Shaping a Minibinder Against a Ruegeria RNA Ligase Family Protein

The starting design was a helical minibinder of 63 residues, set against a 2'-5' RNA ligase family protein from Ruegeria. Every structure and outcome described here was computed, and none was measured.

Target sequence: MKANVASFSIWMLPEEPLLTDLSKRIKRFADANGTPSFIPHVTLVGDIAGEEAELKATLGKFSAGLSSCNLTVTGIGAENVFFKSLYLDLAPTADLVREQEKLASALPASQRPRDFLPHVSVAYGPIAPEIKSAEAHVYEDMIGTQISFRRLHLVRSSQNVPVEDWNILQSFDLASI

Starting design: MDEIKEKFKEVKKILKKKYFNKDKKKRPKYIKQSNFIEKVIKEYPGKDVYYFLQYKLYKLKKE

The binder lay mainly across loops of the target. Phe36 and Val40 of its second helix rested on target Pro126, as did the loop residue Tyr44, which also hydrogen-bonded to target Asn80. From the third helix, Asp48, Tyr51, Phe52 and Tyr55 surrounded target Phe82, while Gln54 and Tyr58 reached target Gln159 and Pro162, respectively. This design was the first lead, and each mutant was made from and compared with the current lead.

The mutant carrying Glu43Pro and Tyr50Leu ranked worse. Glu43 in the second helix had only grazed target Asn80, and Tyr50 in the third had grazed target Asn160, yet the mutant could not be placed reliably. Proline may have disturbed the helix, although the two effects could not be separated.

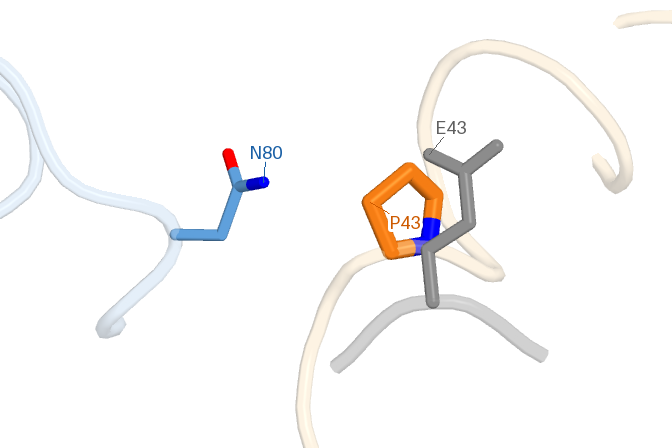
Glu43Pro near target Asn80, with the old side chain in gray, the new one in orange and target residues in blue. Here and below, any dashes link polar atoms that lie close in one sampled model; a bond that most other predictions lack is treated as absent in the text.

Tyr58Asn also ranked lower. The tyrosine had lain against target Pro162, and with asparagine no dependable complex emerged. A small polar amide probably could not replace the broad face that an aromatic ring offers to proline.

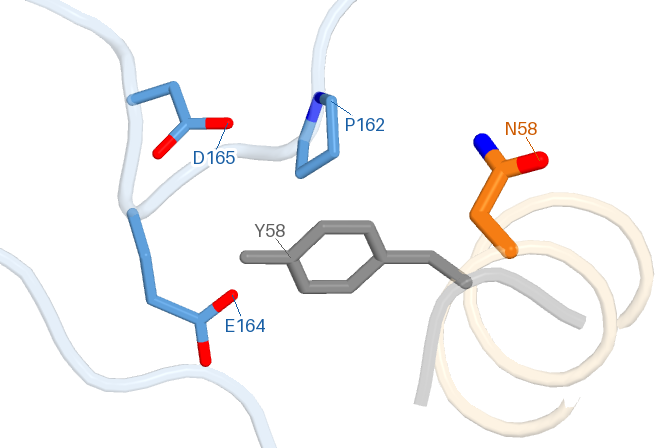
Tyr58Asn beside target Pro162, Glu164 and Asp165.

Tyr55Phe was predicted to improve binding and became the current lead. Removing the hydroxyl gave up hydrogen bonds to target Glu164 and the backbone of target Thr35, and contact with target Phe82 lapsed. The ring still lay against target Thr35, Pro36 and Glu164. Perhaps those bonds had not repaid the cost of taking a polar group out of water.

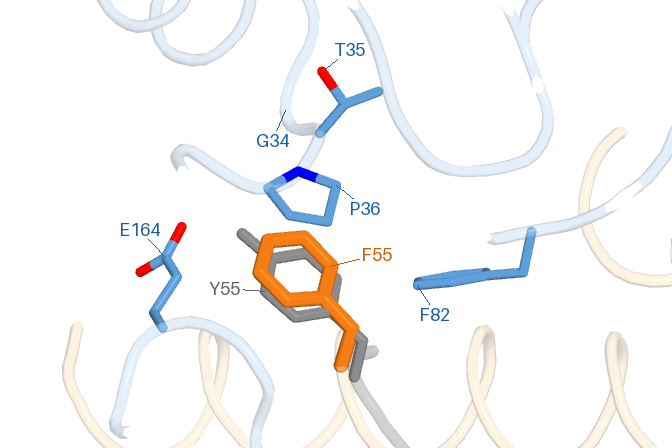
Tyr55Phe among target Gly34, Thr35, Pro36, Phe82 and Glu164.

Together, Tyr51Met and Gln54Ile ranked far worse. Tyr51 had touched target Phe82 and Phe83, and Gln54 had hydrogen-bonded to the backbone of target Gln159, something an isoleucine side chain cannot do. The mutant's position was uncertain, and neither substitution could be blamed alone.

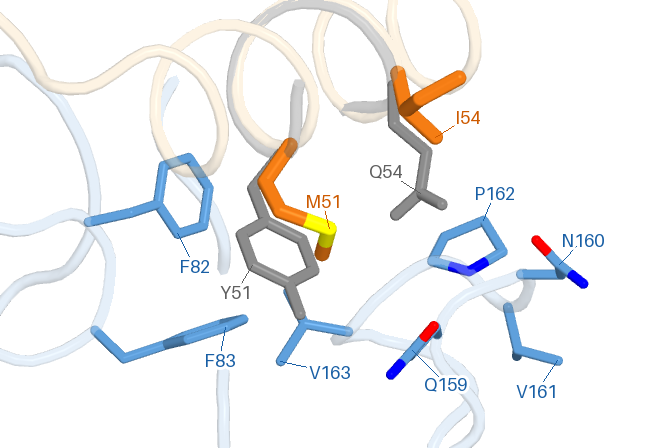
Tyr51Met and Gln54Ile with target Phe82, Phe83 and the stretch from Gln159 to Val163.

The pairing of Phe36Arg with Asp48Met ranked better, and both were retained. Where Phe36 had rested on target Pro126, arginine hydrogen-bonded to the backbone of target Asn33 and Pro126. Met48 gave up the aspartate's bond to the target Phe82 backbone but extended its contacts from Val81 and Phe82 to Asn80, Gly125 and Pro126. Nearby, binder Tyr44 exchanged its bond to target Asn80 for one to the Ile127 backbone. Arginine suits exposed carbonyls and methionine suits a largely nonpolar surface, so either may have contributed.

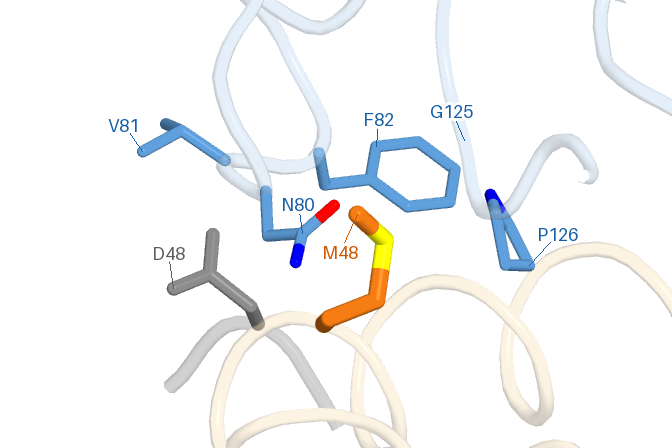
Asp48Met among target Asn80, Val81, Phe82, Gly125 and Pro126.

Pro28Lys left the ranking essentially unchanged and was not kept. Neither residue made lasting contact with the target from this binder loop.

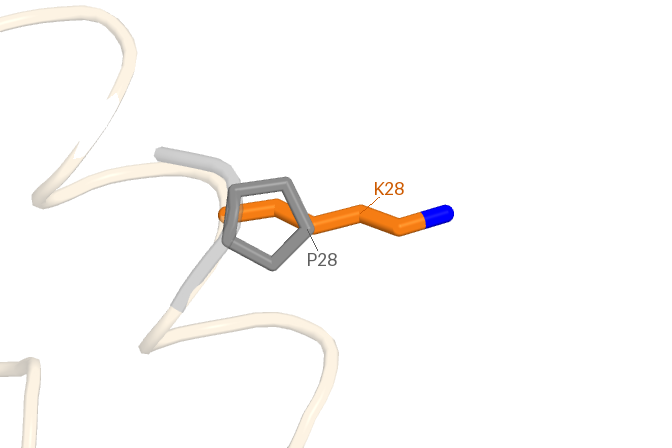
Pro28Lys, with no target residue close enough to be drawn.

A mutant combining Ile4Thr, Lys24Gly and Gln54Arg ranked higher and became the current lead. Positions 4 and 24, in the first helix and a loop, made no sustained target contact before or after, and Arg54 preserved the bond to the target Gln159 backbone. Elsewhere, binder Lys56 gained a hydrogen bond to the target Gly34 backbone, and Phe55 recovered a lapsed contact with target Glu164, while Lys59 lost a salt bridge to that glutamate. No single substitution could be credited.

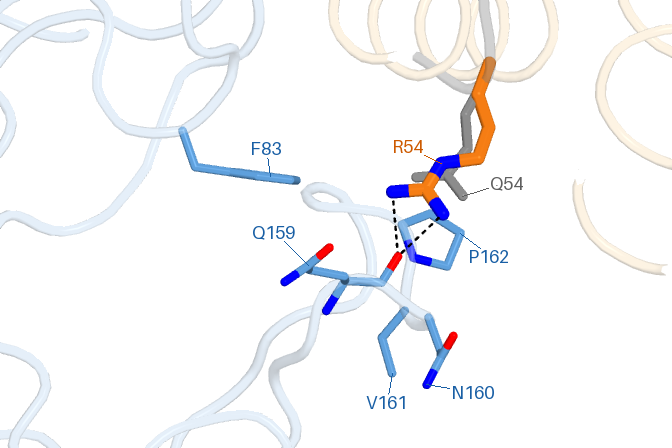
Gln54Arg beside target Phe83 and the stretch from Gln159 to Pro162.

Tyr51His was predicted to impair binding. Histidine still touched target Phe82 and Phe83 but lacked the tyrosine's hydrogen bond to target Gln159. Its smaller, more polar ring may have been a poorer partner for the phenylalanines.

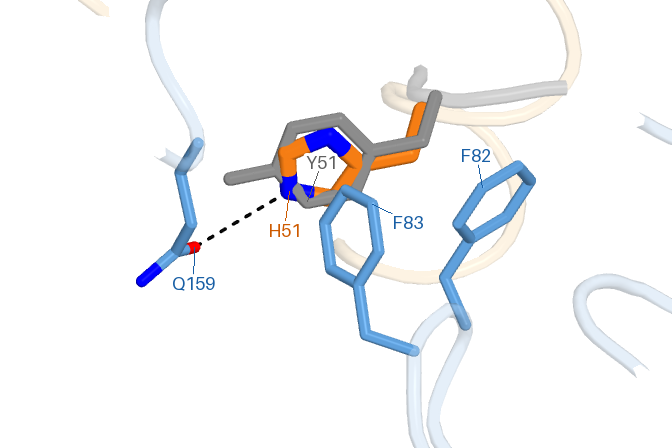
Tyr51His with target Phe82, Phe83 and Gln159.

Arg36Ala, Met48Lys and Lys56Thr in combination ranked far lower, and no trustworthy arrangement on the target was found. The mutant lacked the long side chains at positions 36 and 56 that had bonded to the target backbone, and it carried a charge where methionine had lain between target Phe82 and Pro126. Any of these changes could have been costly.

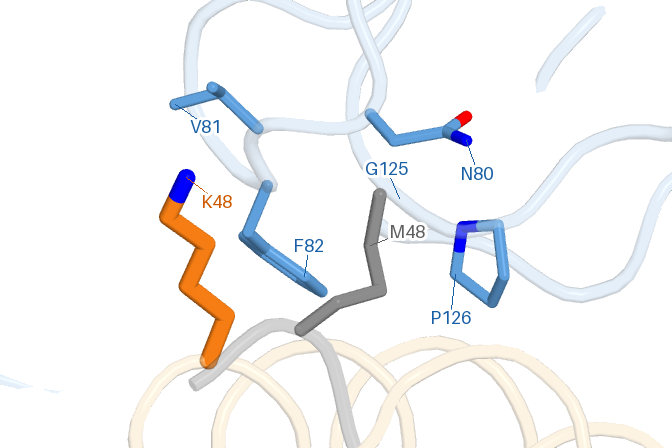
Met48Lys, overlaid on the earlier design's pose, with target Asn80, Val81, Phe82, Gly125 and Pro126.

With Lys47Glu, Val49Ala and Tyr51His, all in the third helix, the ranking stayed about level and the lead was unchanged. Unlike the lysine, Glu47 engaged the target, touching Val81 and Phe82 and bonding to the Phe82 backbone. Position 49 remained out of steady contact. His51 touched target Phe82, Phe83 and Gln159 without the tyrosine's hydrogen bond, and binder Arg54 gained a bond to the target Asn160 backbone. The added contacts may have offset the histidine's cost.

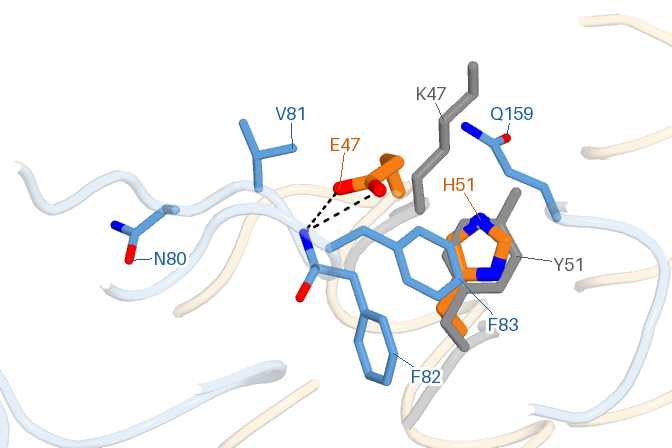
Tyr51His and Lys47Glu with target Asn80, Val81, Phe82, Phe83 and Gln159.

Combining Lys47Glu with Lys56Gln gave a mutant that ranked worse. Glu47 again bonded to the target Phe82 backbone, and Gln56 kept the bond to the target Gly34 backbone, but binder Pro45 lost touch with target Asn80. An extra hydrogen bond was thus no guarantee of a higher rank.

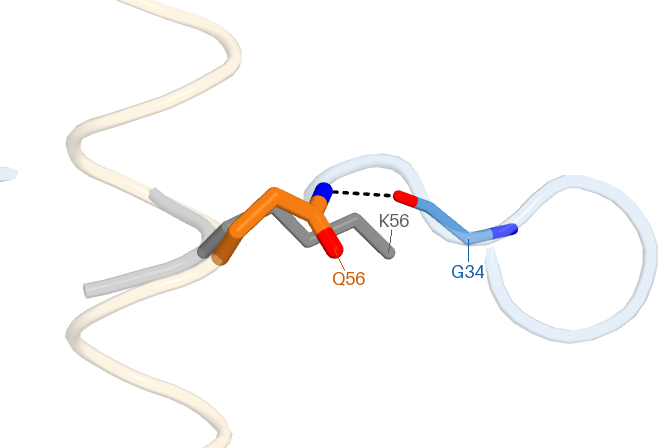
Lys56Gln beside target Gly34.

Tyr51His with Lys56Gln likewise ranked below the current lead. Gln56 still bonded to target Gly34, and His51 still met target Phe82 and Phe83. However, neither position 51 nor Arg54 now hydrogen-bonded to target Gln159, and the contact of Pro45 with target Asn80 was missing, which suggested a looser fit.

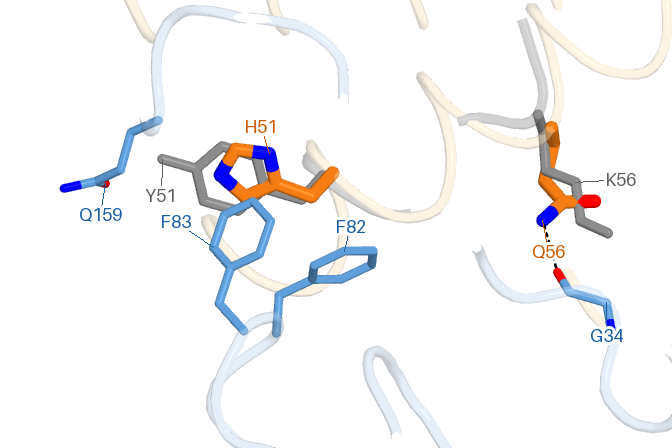
Tyr51His and Lys56Gln with target Gly34, Phe82, Phe83 and Gln159.

Arg36Phe together with Tyr51His was predicted to impair binding. The restored phenylalanine only brushed target Pro126, giving up the arginine's bonds to the target backbone, and His51 touched target Gln159 without bonding to it. Binder Lys56 lost its bond to target Gly34, although Lys59 regained the salt bridge to target Glu164. Because Tyr51His had ranked worse alone, the arginine's value remained uncertain.

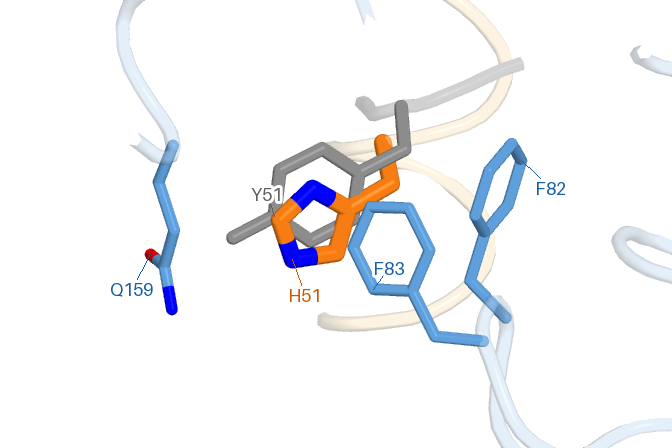
Tyr51His near target Phe82, Phe83 and Gln159.

On its own, Lys56Gln ranked lower. The bond to the target Gly34 backbone survived, but binder Pro45 and Phe55 lost contact with target Asn80 and Glu164, respectively. Lysine's charge or reach may have helped seat the helix, though its own contacts did not explain the difference.

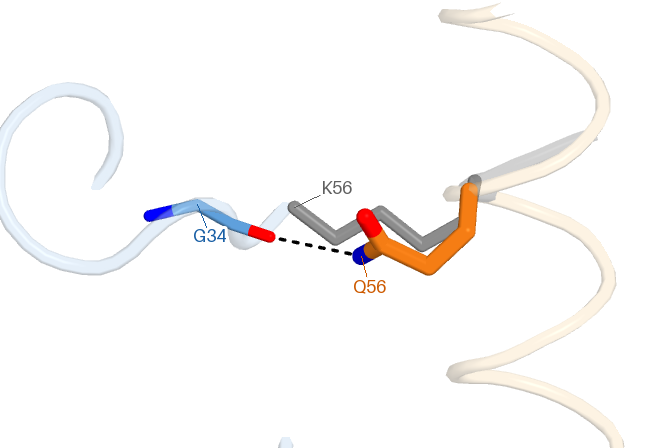
Lys56Gln and target Gly34.

Tyr51Phe ranked on a par with the current lead, which stayed in place. The ring touched target Phe82, Phe83 and Gln159 but had no hydroxyl to bond with the glutamine. That hydrogen bond therefore appeared dispensable.

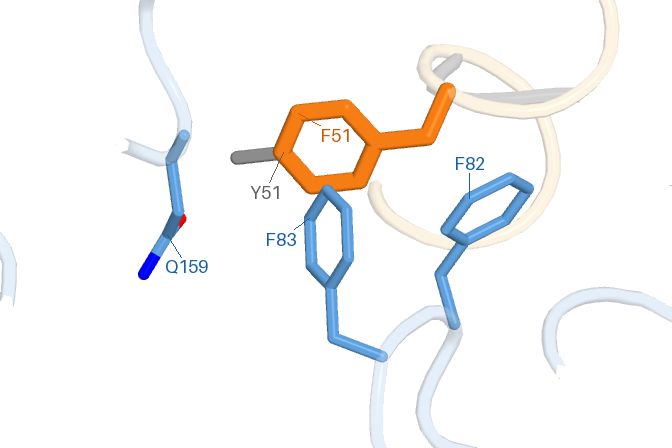
Tyr51Phe against target Phe82, Phe83 and Gln159.

Tyr51Ala was predicted to impair binding. The methyl group reached target Phe82 but neither Phe83 nor Gln159, presumably leaving too much of this nonpolar patch uncovered.

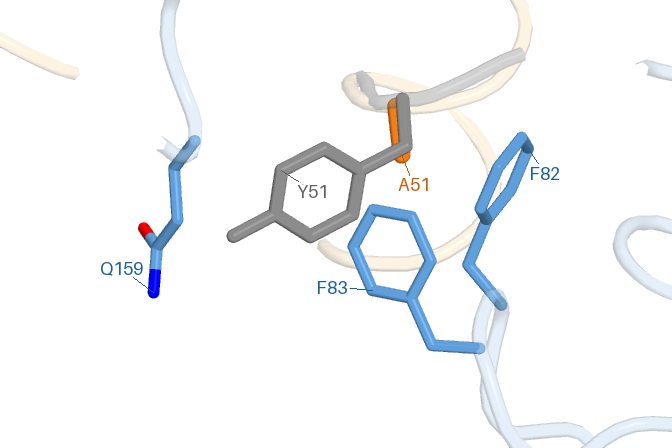
Tyr51Ala facing target Phe82, Phe83 and Gln159.

The Phe52Val mutant ranked far worse. Phe52 had spanned target Phe82 and Pro126, and with valine the binder had no convincing placement. The short, branched side chain was probably unable to bridge the two rings, and it is also less suited to a helix.

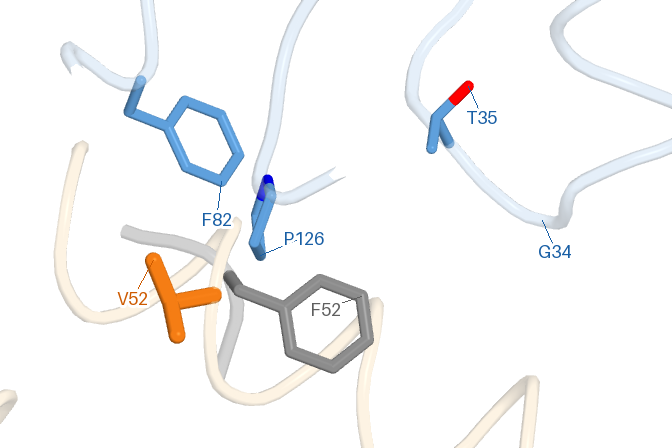
Phe52Val among target Gly34, Thr35, Phe82 and Pro126.

Tyr51Leu made little difference to the ranking and was not adopted. Leucine kept the contacts with target Phe82 and Phe83 but not the bond to target Gln159, which binder Lys47 now supplied, while Pro45 lost contact with target Asn80. Nonpolar bulk seemed to matter more here than aromaticity, although the earlier methionine, tested only alongside Gln54Ile, remained unresolved.

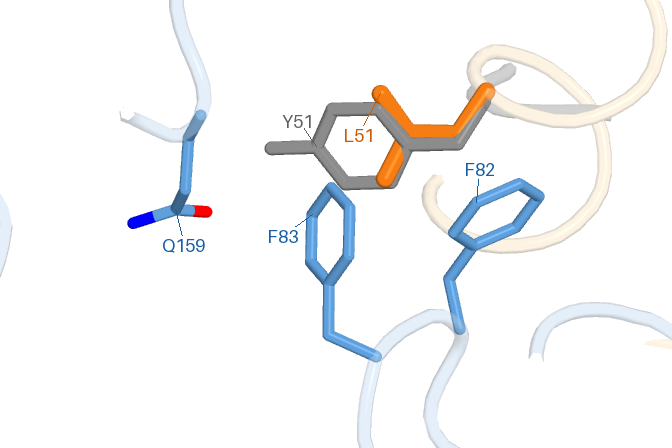
Tyr51Leu with target Phe82, Phe83 and Gln159.

Val40Gln ranked far lower. Glutamine touched target Pro126 just as valine had, but binder Arg36 lost its bond to that proline's backbone. A longer, polar side chain may have fitted poorly against the nonpolar ring and displaced the arginine.

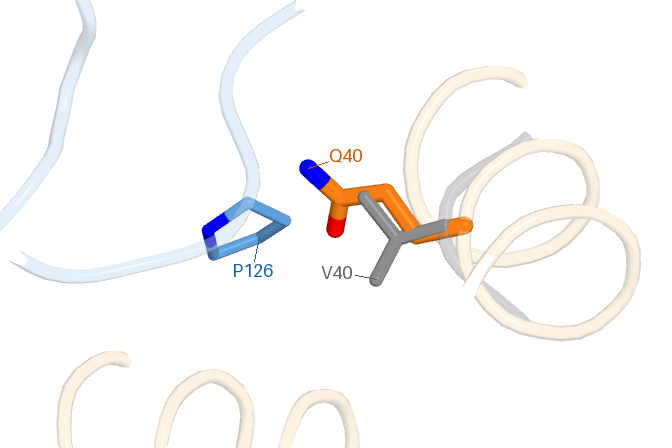
Val40Gln against target Pro126.

The best design overall carried Ile4Thr, Lys24Gly, Phe36Arg, Asp48Met, Gln54Arg and Tyr55Phe. It ranked far better than the starting design, and its interface was predicted with confidence.

Final design: MDETKEKFKEVKKILKKKYFNKDGKKRPKYIKQSNRIEKVIKEYPGKMVYYFLRFKLYKLKKE

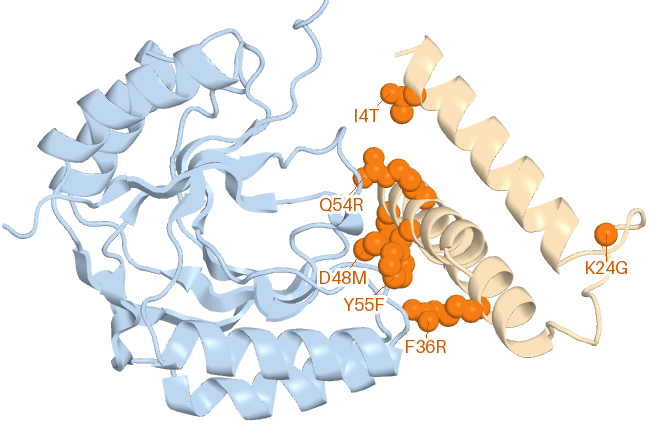
The whole final complex, with the target in pale blue, the binder in pale orange and side chains that differ from the start as orange spheres.

The predictions favored a binder that covered target Phe82, Phe83 and Pro126 with nonpolar side chains: a compact valine at position 40, phenylalanine at 52, and tyrosine, phenylalanine or leucine at 51. Methionine at 48 fitted this pattern, although it was never tested alone. Phenylalanine was preferred to tyrosine at 55, against target Thr35 and Pro36, and tyrosine to asparagine at 58, near target Pro162 and Glu164.

Around this core, the favored design bonded to the target backbone through Arg36, Tyr44, Arg54 and Lys56, of which only the lysine was tested in isolation. The changes to avoid, on these predictions, were shrinking the rings at 51, 52 or 58 to small side chains, placing glutamine at 40 or 56, and using histidine at 51 without compensation. Proline at 43, isoleucine at 54 and lysine at 48 were also suspect, though each appeared only alongside other substitutions.